# Designing a helical minibinder for archaeal archease

A tyrosine on one of the helices of archaeal archease, flanked by acidic side chains, sits at the heart of the site where this 74-residue minibinder is modelled.

Target sequence: MNLNKKDFEFIEHTADAKFKAYGKNLNEVLENAAYATFRSMLDLSDVEPTLKKEINLSSSELDELLFNWISELIYYFDAENIVFKDFNAQVEKTKQGYELFSKVYGEKINPKKHKFETEVKAITYHDLEIEEKNGYQVQVVLDT

Starting binder: DENIERLKRRLPALIEQIEELAKKSGTLEEVEKELRELRKMVKQAETLEEAYEIRKILLDLHAEVYREYKRRRQ

Modelled complex:
């Protein structure tokens, strides 16, 4: 995984942040969407991946899995003051839908080190899209 | 705790998103009672664990309303 590879693009939006993220498979597109979410708030180059969280989720639908994945990351930002930079996602298709097994890495917010451009309040279902077209792309609108 | 207060301010915004989506799908009356109870639970929450559990309920409800919204657009 190349954490500095930017396989996403921010899209012009009025009051919220909007991005597309890309991946050759589901794992990569989820990892890049998580990265884009945190990159929308701050430069991640100085974030140290020293604190780990394991996040396991299931969903019947892929777009709901994406929503809940990003929402859980934002929960840790809000509740535990953690910024993440390194994301490992393993998605499995099951009879009931999808299982996500993930490990995410970052550190506690340090105001002397971490300079926020904005904060993400939530992921939204507004304009949420997942497309399979020579790989995967997702489109996300974040409430900021 | 400042983190619990931040979460308690965020949860009403999630409820508002659910209400707006339910309005668009014509299902607001079906969820209004549950959303009123969840707003009350948010006000009463005293721990991060309580707020997290309320959030889980809201996420499930949001997904249900979203599925209905998508269904009605097909």

That tyrosine is the target's Tyr75, and the binder meets it with helices 1 and 3. All structures are computed, and each effect on binding is a prediction from a model's assessment of the interface, not a measurement. Every swap is in the binder, and each mutant is compared with the baseline, the best design up to that point.

## Leu7Val and Tyr52His

Leu7, in helix 1, rests on the target's Tyr75. Tyr52, in helix 3, packs against Tyr75 and Glu72 and hydrogen-bonds to the latter. It seems from the prediction that this mutant binds more strongly, and it becomes the baseline.

Val7 touches the target's Asp78 and Ala79 as well as Tyr75, while His52 keeps only Tyr75. The compact valine may fit this patch more closely, though the two swaps cannot be credited separately.

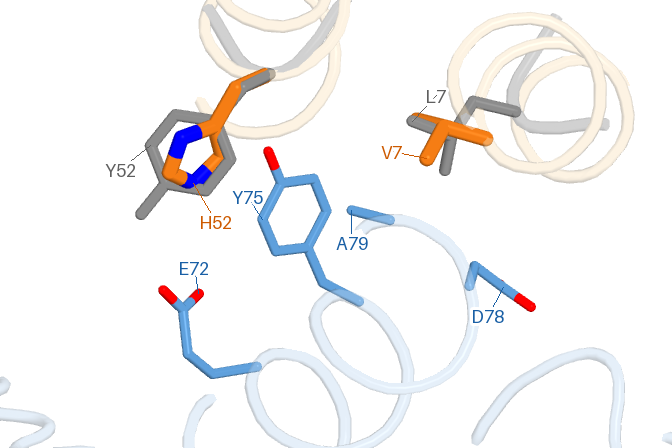
Leu7Val and Tyr52His beside the target's Glu72, Tyr75, Asp78 and Ala79, with old side chains gray, new ones orange and target residues blue. Throughout, dashed lines are the polar contacts of just the one model drawn; the discussion ignores those that don't recur across predictions.

## Leu59Asp

Leu59, in helix 3, only grazes the target's Phe67, Asn68 and Ser71. With aspartate here, the binder is predicted to be about as tight as the baseline, which stays.

Asp59 hydrogen-bonds to the target's Ser71, and His52 gains a hydrogen bond to Glu72, but Arg55 loses its salt bridge to that glutamate. The gains and the loss may cancel.

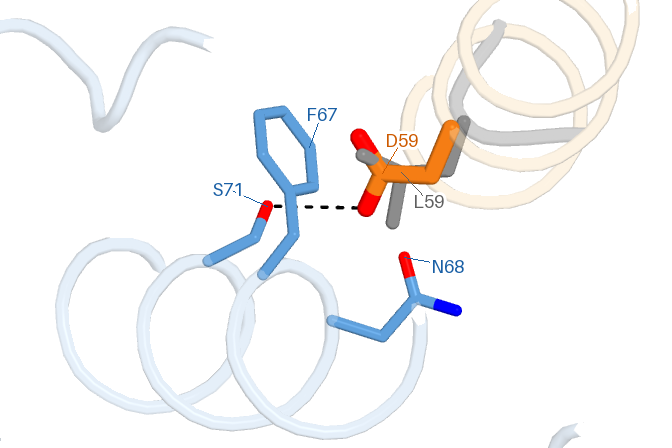
Leu59Asp beside the target's Phe67, Asn68 and Ser71.

## His62Arg and Ala63Ser

In helix 3, His62 lies against the target's Phe67 and Tyr125, and Ala63 against Glu64. This mutant is a far worse binder in the model and is dropped.

Arg62 keeps Phe67 and hydrogen-bonds to the target's Asn68 and Ser71 but leaves Tyr125, while Ser63 brushes Glu64 and Asn68. The binder shifts, and its Asn3 loses Ala79 and Asn81. The new hydrogen bonds apparently do not make up for the displacement.

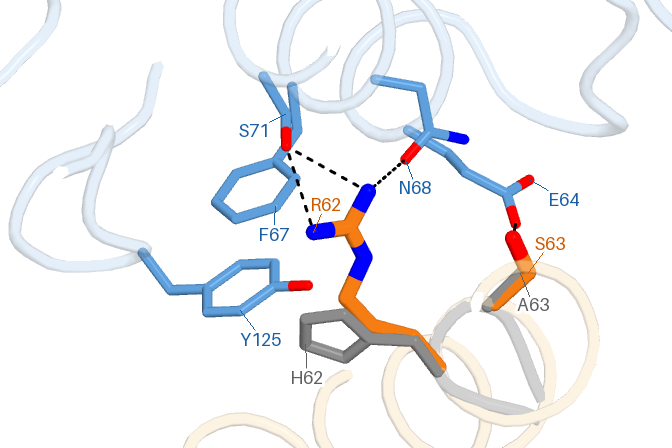
His62Arg and Ala63Ser near the target's Glu64, Phe67, Asn68, Ser71 and Tyr125, with the old binder laid onto the new pose.

## Leu48Asp and Leu59Ile

Both helix 3 leucines make slight contact, Leu48 with the target's Tyr75 and Ala79, and Leu59 with Phe67, Asn68 and Ser71. The mutant appears to bind much less strongly in the prediction, so the baseline holds.

Asp48 finds no lasting partner, and Ile59 sits as loosely as leucine did. These contacts explain little, although a new negative charge near an acidic surface could contribute.

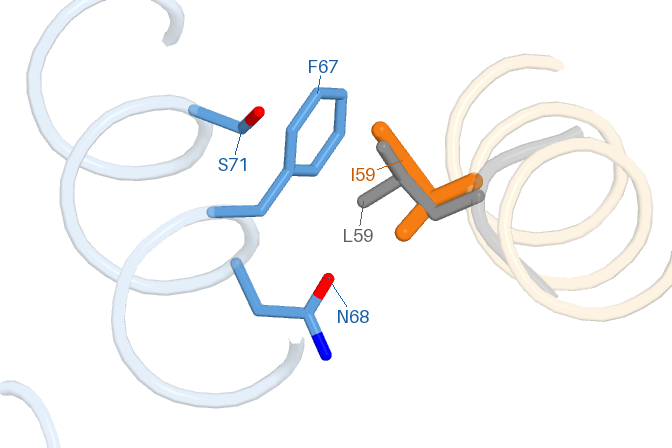
Leu59Ile beside the target's Phe67, Asn68 and Ser71.

## His62Phe and Arg67Asn

His62 touches the target's Phe67 and Tyr125, and the binder's Arg67, farther along helix 3, forms a salt bridge with Glu64. The resulting binder is predicted to be far looser and is set aside.

The model cannot place it reliably, so its contacts are unknown. Asparagine cannot form the salt bridge, and phenylalanine lacks histidine's polar atoms. Either loss could matter.

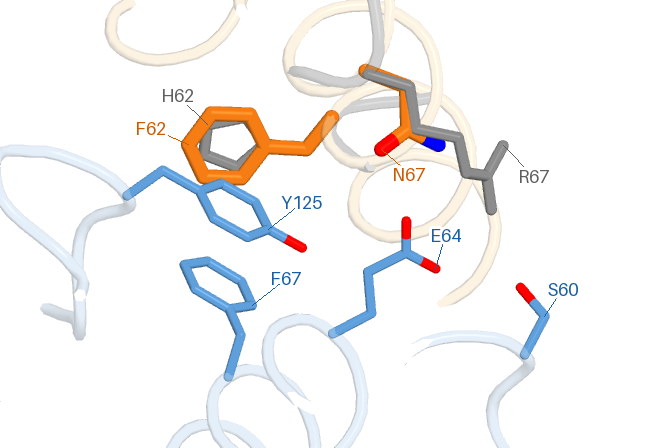
His62Phe and Arg67Asn near the target's Ser60, Glu64, Phe67 and Tyr125, with the mutant laid onto the earlier design's pose.

## His52Arg and Leu59Asn

His52 rests on the target's Tyr75, and Leu59 skims the surface around Ser71. This mutant is computed to be a better binder and takes over as the baseline.

Arg52 keeps Tyr75 and forms a salt bridge with Glu72, which Arg55 gives up. Asn59 hydrogen-bonds to Ser71 without adding negative charge. Both seem suited to this polar, acidic stretch, but their shares of the gain are unknown.

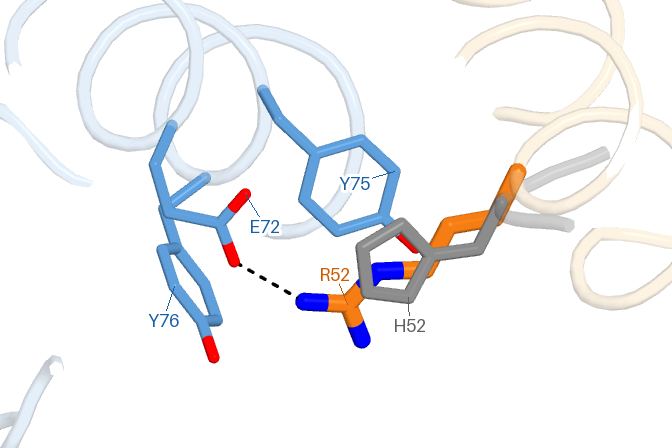
His52Arg beside the target's Glu72, Tyr75 and Tyr76.

## Arg6Glu and Arg55Met

Arg6, in helix 1, packs on the target's Phe77, forms a salt bridge with Asp78 and hydrogen-bonds to Asn81. Arg55, in helix 3, lies on Tyr75 and hydrogen-bonds to the side chain and backbone of Ser71. Modelled binding is weaker, and neither swap is kept.

Glu6 puts negative charge near the target's Asp78 and Glu119, and Met55 retains only Tyr75. Repulsion and lost hydrogen bonds probably outweigh a new salt bridge from the binder's Arg9 to Glu119.

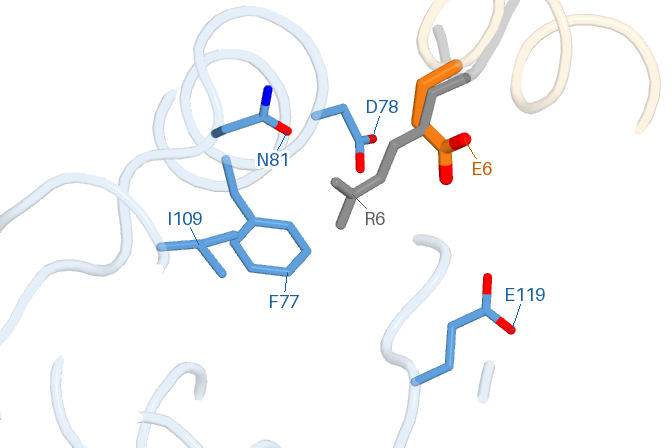
Arg6Glu among the target's Phe77, Asp78, Asn81, Ile109 and Glu119.

## Arg6Leu and Tyr66Gly

Arg6 engages the target's Phe77, Asp78 and Asn81, while Tyr66, in helix 3, leans on Tyr125. The pair gives a looser binder in the prediction, and the baseline stands.

Leu6 merely packs against Asp78, Gly66 has no stable contact, and the binder's Asn3 loses Ala79 and Asn81. Both ends of the interface thin out, and glycine may also destabilize the helix.

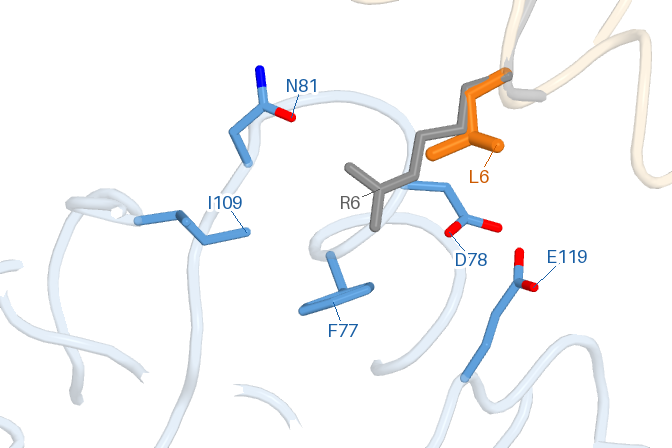
Arg6Leu among the target's Phe77, Asp78, Asn81, Ile109 and Glu119.

## Arg52Phe

Arg52 pairs with the target's Glu72 and packs on Tyr75. The phenylalanine mutant is predicted to be a far worse binder and is discarded.

Phe52 touches both residues but offers the glutamate neither a charge nor a hydrogen bond. This single swap suggests that packing alone is not enough beside Glu72.

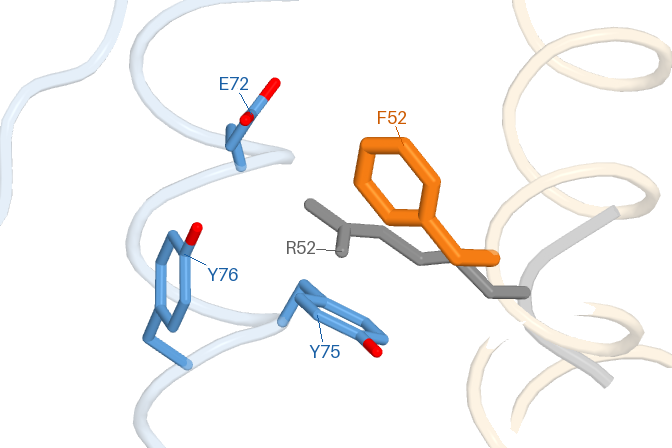
Arg52Phe beside the target's Glu72, Tyr75 and Tyr76.

## Asn3Pro

Asn3, at the start of helix 1, touches the target's Ala79 and hydrogen-bonds to Asn81. It seems that the proline mutant binds more strongly in the model, making it the new baseline.

Pro3 keeps Ala79 but gives up the hydrogen bond. Arg6 trades its packing on Asp78 for a hydrogen bond to the backbone of Ala79. Proline is well tolerated in a helix's first turn and may steady this end.

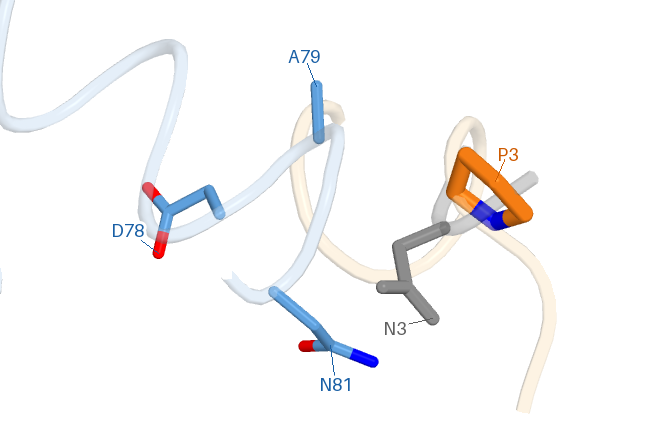
Asn3Pro beside the target's Asp78, Ala79 and Asn81.

## Arg52Val

In this baseline, Arg52 hydrogen-bonds to the target's Tyr76 in addition to holding Glu72 and Tyr75. Valine yields a binder expected to be looser, so arginine stays.

Val52 reaches only Tyr75, and Asn59 loses its hydrogen bond to Ser71. As with phenylalanine, the likely cost is the loss of arginine's polar contacts.

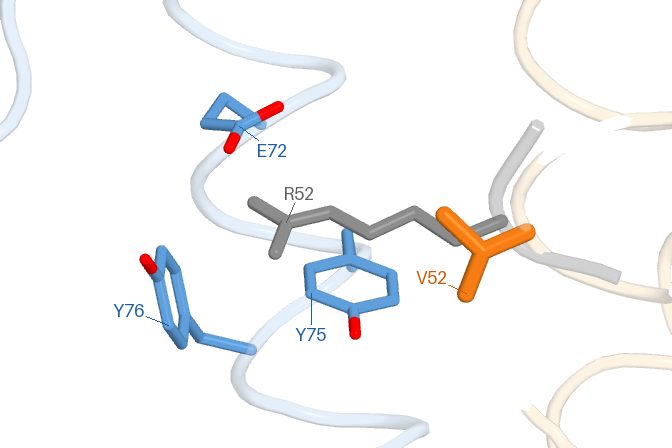
Arg52Val beside the target's Glu72, Tyr75 and Tyr76.

## Arg55Phe and His62Tyr

Arg55 hydrogen-bonds to the target's Ser71 and rests on Tyr75, and His62 touches Phe67 and Tyr125. The mutant is computed to be about as good a binder as the baseline, which is retained.

Phe55 packs on Ser71 and Tyr75 without hydrogen bonds. Tyr62 keeps histidine's partners, adds Thr124 and hydrogen-bonds to the backbone of Tyr125. Rings seem to be accommodated at both positions.

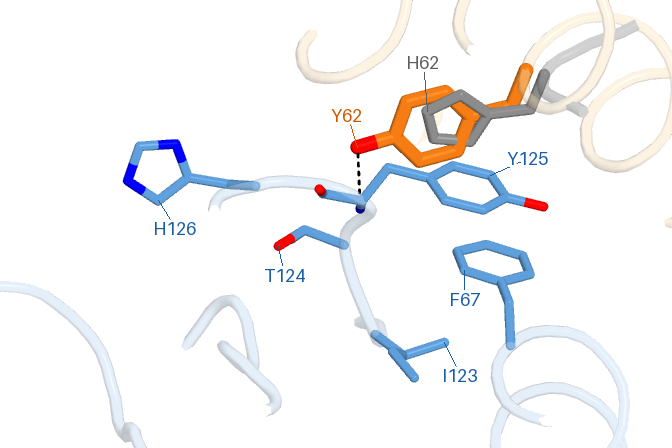
His62Tyr beside the target's Phe67, Ile123, Thr124, Tyr125 and His126.

## Leu48Phe

Leu48 now packs against the target's Ala79. With phenylalanine, the binder is predicted to bind less strongly, and leucine remains.

Phe48 reaches no additional partner. Arg55 regains its salt bridge to Glu72, but Arg6 loses its hydrogen bond to the backbone of Ala79. The bulkier ring may disturb how helix 1 sits.

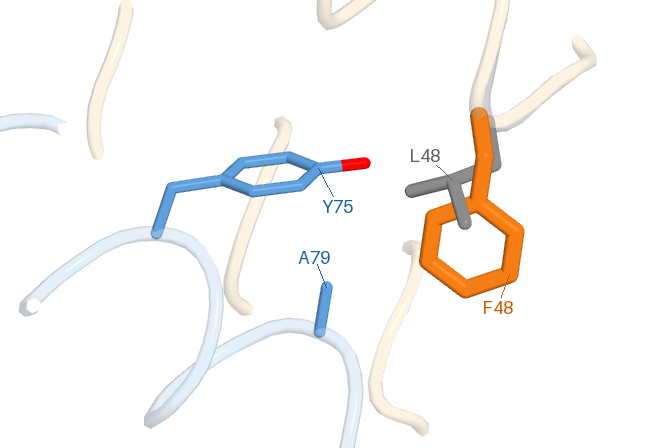
Leu48Phe beside the target's Tyr75 and Ala79.

## Leu11Phe and Leu48Phe

Leu11, in helix 1, makes no consistent contact with the target, while Leu48 touches Ala79. The modelled binder is far looser and is not carried forward.

Phe11 stays off the target, and Phe48 keeps Ala79. Pro3 and Arg6 both lose Ala79, and Arg52 loses its hydrogen bond to Tyr76. The drop is larger than with Leu48Phe alone, so Phe11 probably adds harm, perhaps by crowding the binder's own helices.

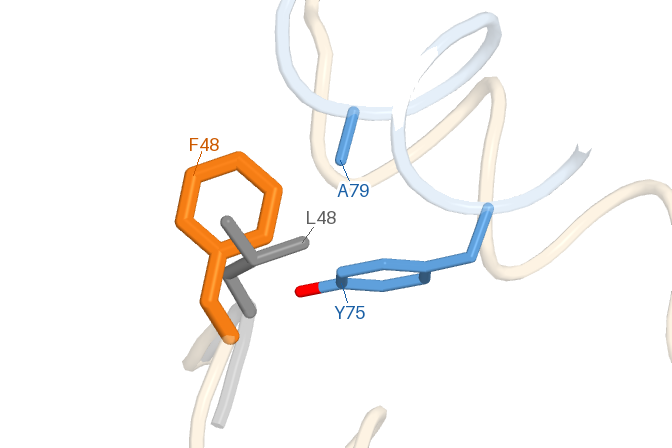
Leu48Phe beside the target's Tyr75 and Ala79.

## His62Tyr

His62, lying against the target's Phe67 and Tyr125, is here swapped on its own. The mutant is predicted to be as good a binder as the baseline, which is unchanged.

Tyr62 again adds Thr124 and the backbone hydrogen bond to Tyr125, and Asn59 picks up Phe67, while Arg52 loses its bond to Tyr76. Extra contacts need not raise predicted affinity.

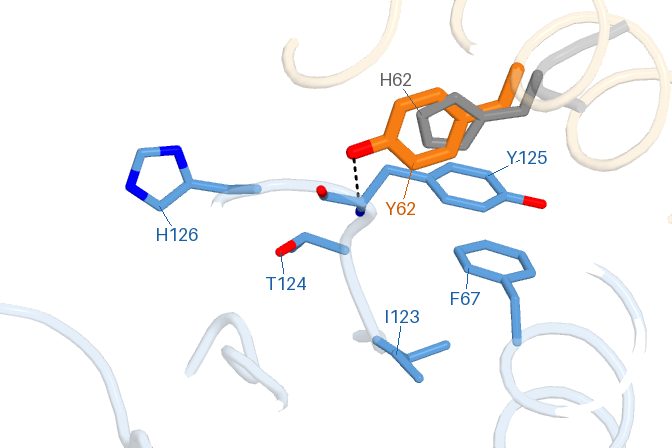
His62Tyr beside the target's Phe67, Ile123, Thr124, Tyr125 and His126.

## Lys56His and His62Tyr

Lys56, in helix 3, has no regular partner on the target, and His62 touches Phe67 and Tyr125. It seems that predicted binding is about as strong as before, so the baseline stays.

His56 only brushes the target's Glu72, and Tyr62 repeats its earlier contacts. Since His62Tyr alone is also neutral, position 56 appears to matter little here.

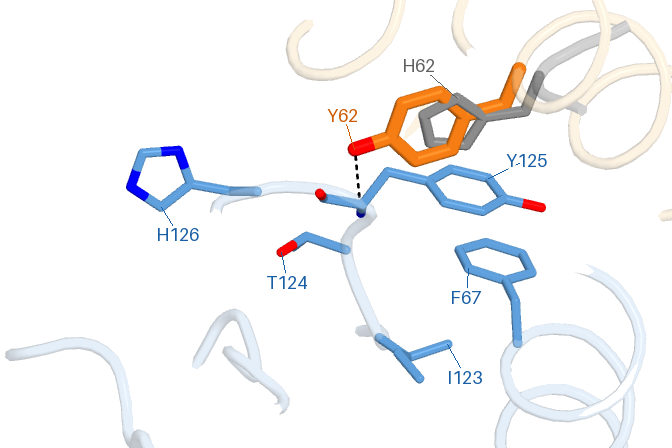
His62Tyr beside the target's Phe67, Ile123, Thr124, Tyr125 and His126.

## The resulting design

The best design carries Asn3Pro, Leu7Val, Tyr52Arg (by way of histidine) and Leu59Asn. It is predicted to bind far better than the starting binder, with a confidently modelled interface.

Final binder: DEPIERVKRRLPALIEQIEELAKKSGTLEEVEKELRELRKMVKQAETLEEAREIRKILNDLHAEVYREYKRRRQ

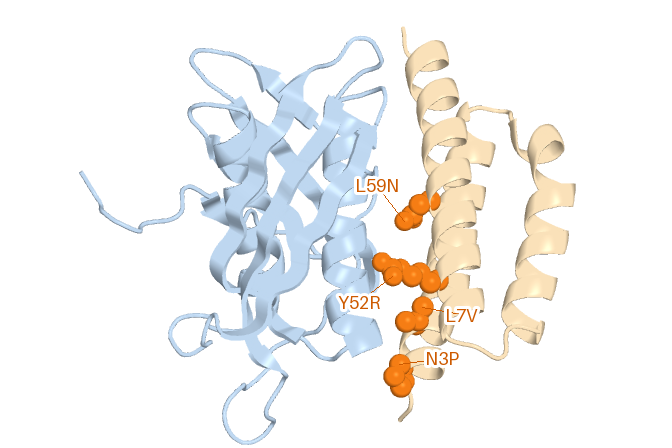
The whole final complex, with the target pale blue, the binder pale orange and side chains that differ from the start as orange spheres.

## What the target wants

Around the target's Tyr75 and Ala79, the predictions favor compact nonpolar side chains: Pro3, Val7 and Leu48. They favor positive charge facing the acidic residues. The best evidence is for Arg52 at Glu72, and the model also places Arg6 and Arg10 by Asp78, Arg67 by Glu64, and Lys70 by Asp63.

The target's Ser71 takes hydrogen bonds from Asn59 and Arg55, although phenylalanine at 55 is tolerated alongside Tyr62. Against Phe67 and Tyr125, a polar ring at 62, histidine or tyrosine, fits, with Tyr66 also covering Tyr125.

The predictions disfavor phenylalanine or valine at 52 and phenylalanine at 48, especially together with Phe11. On evidence from paired swaps only, they also caution against acids at 6 or 48, glycine at 66, arginine or phenylalanine at 62, and giving up the arginines at 6 and 67.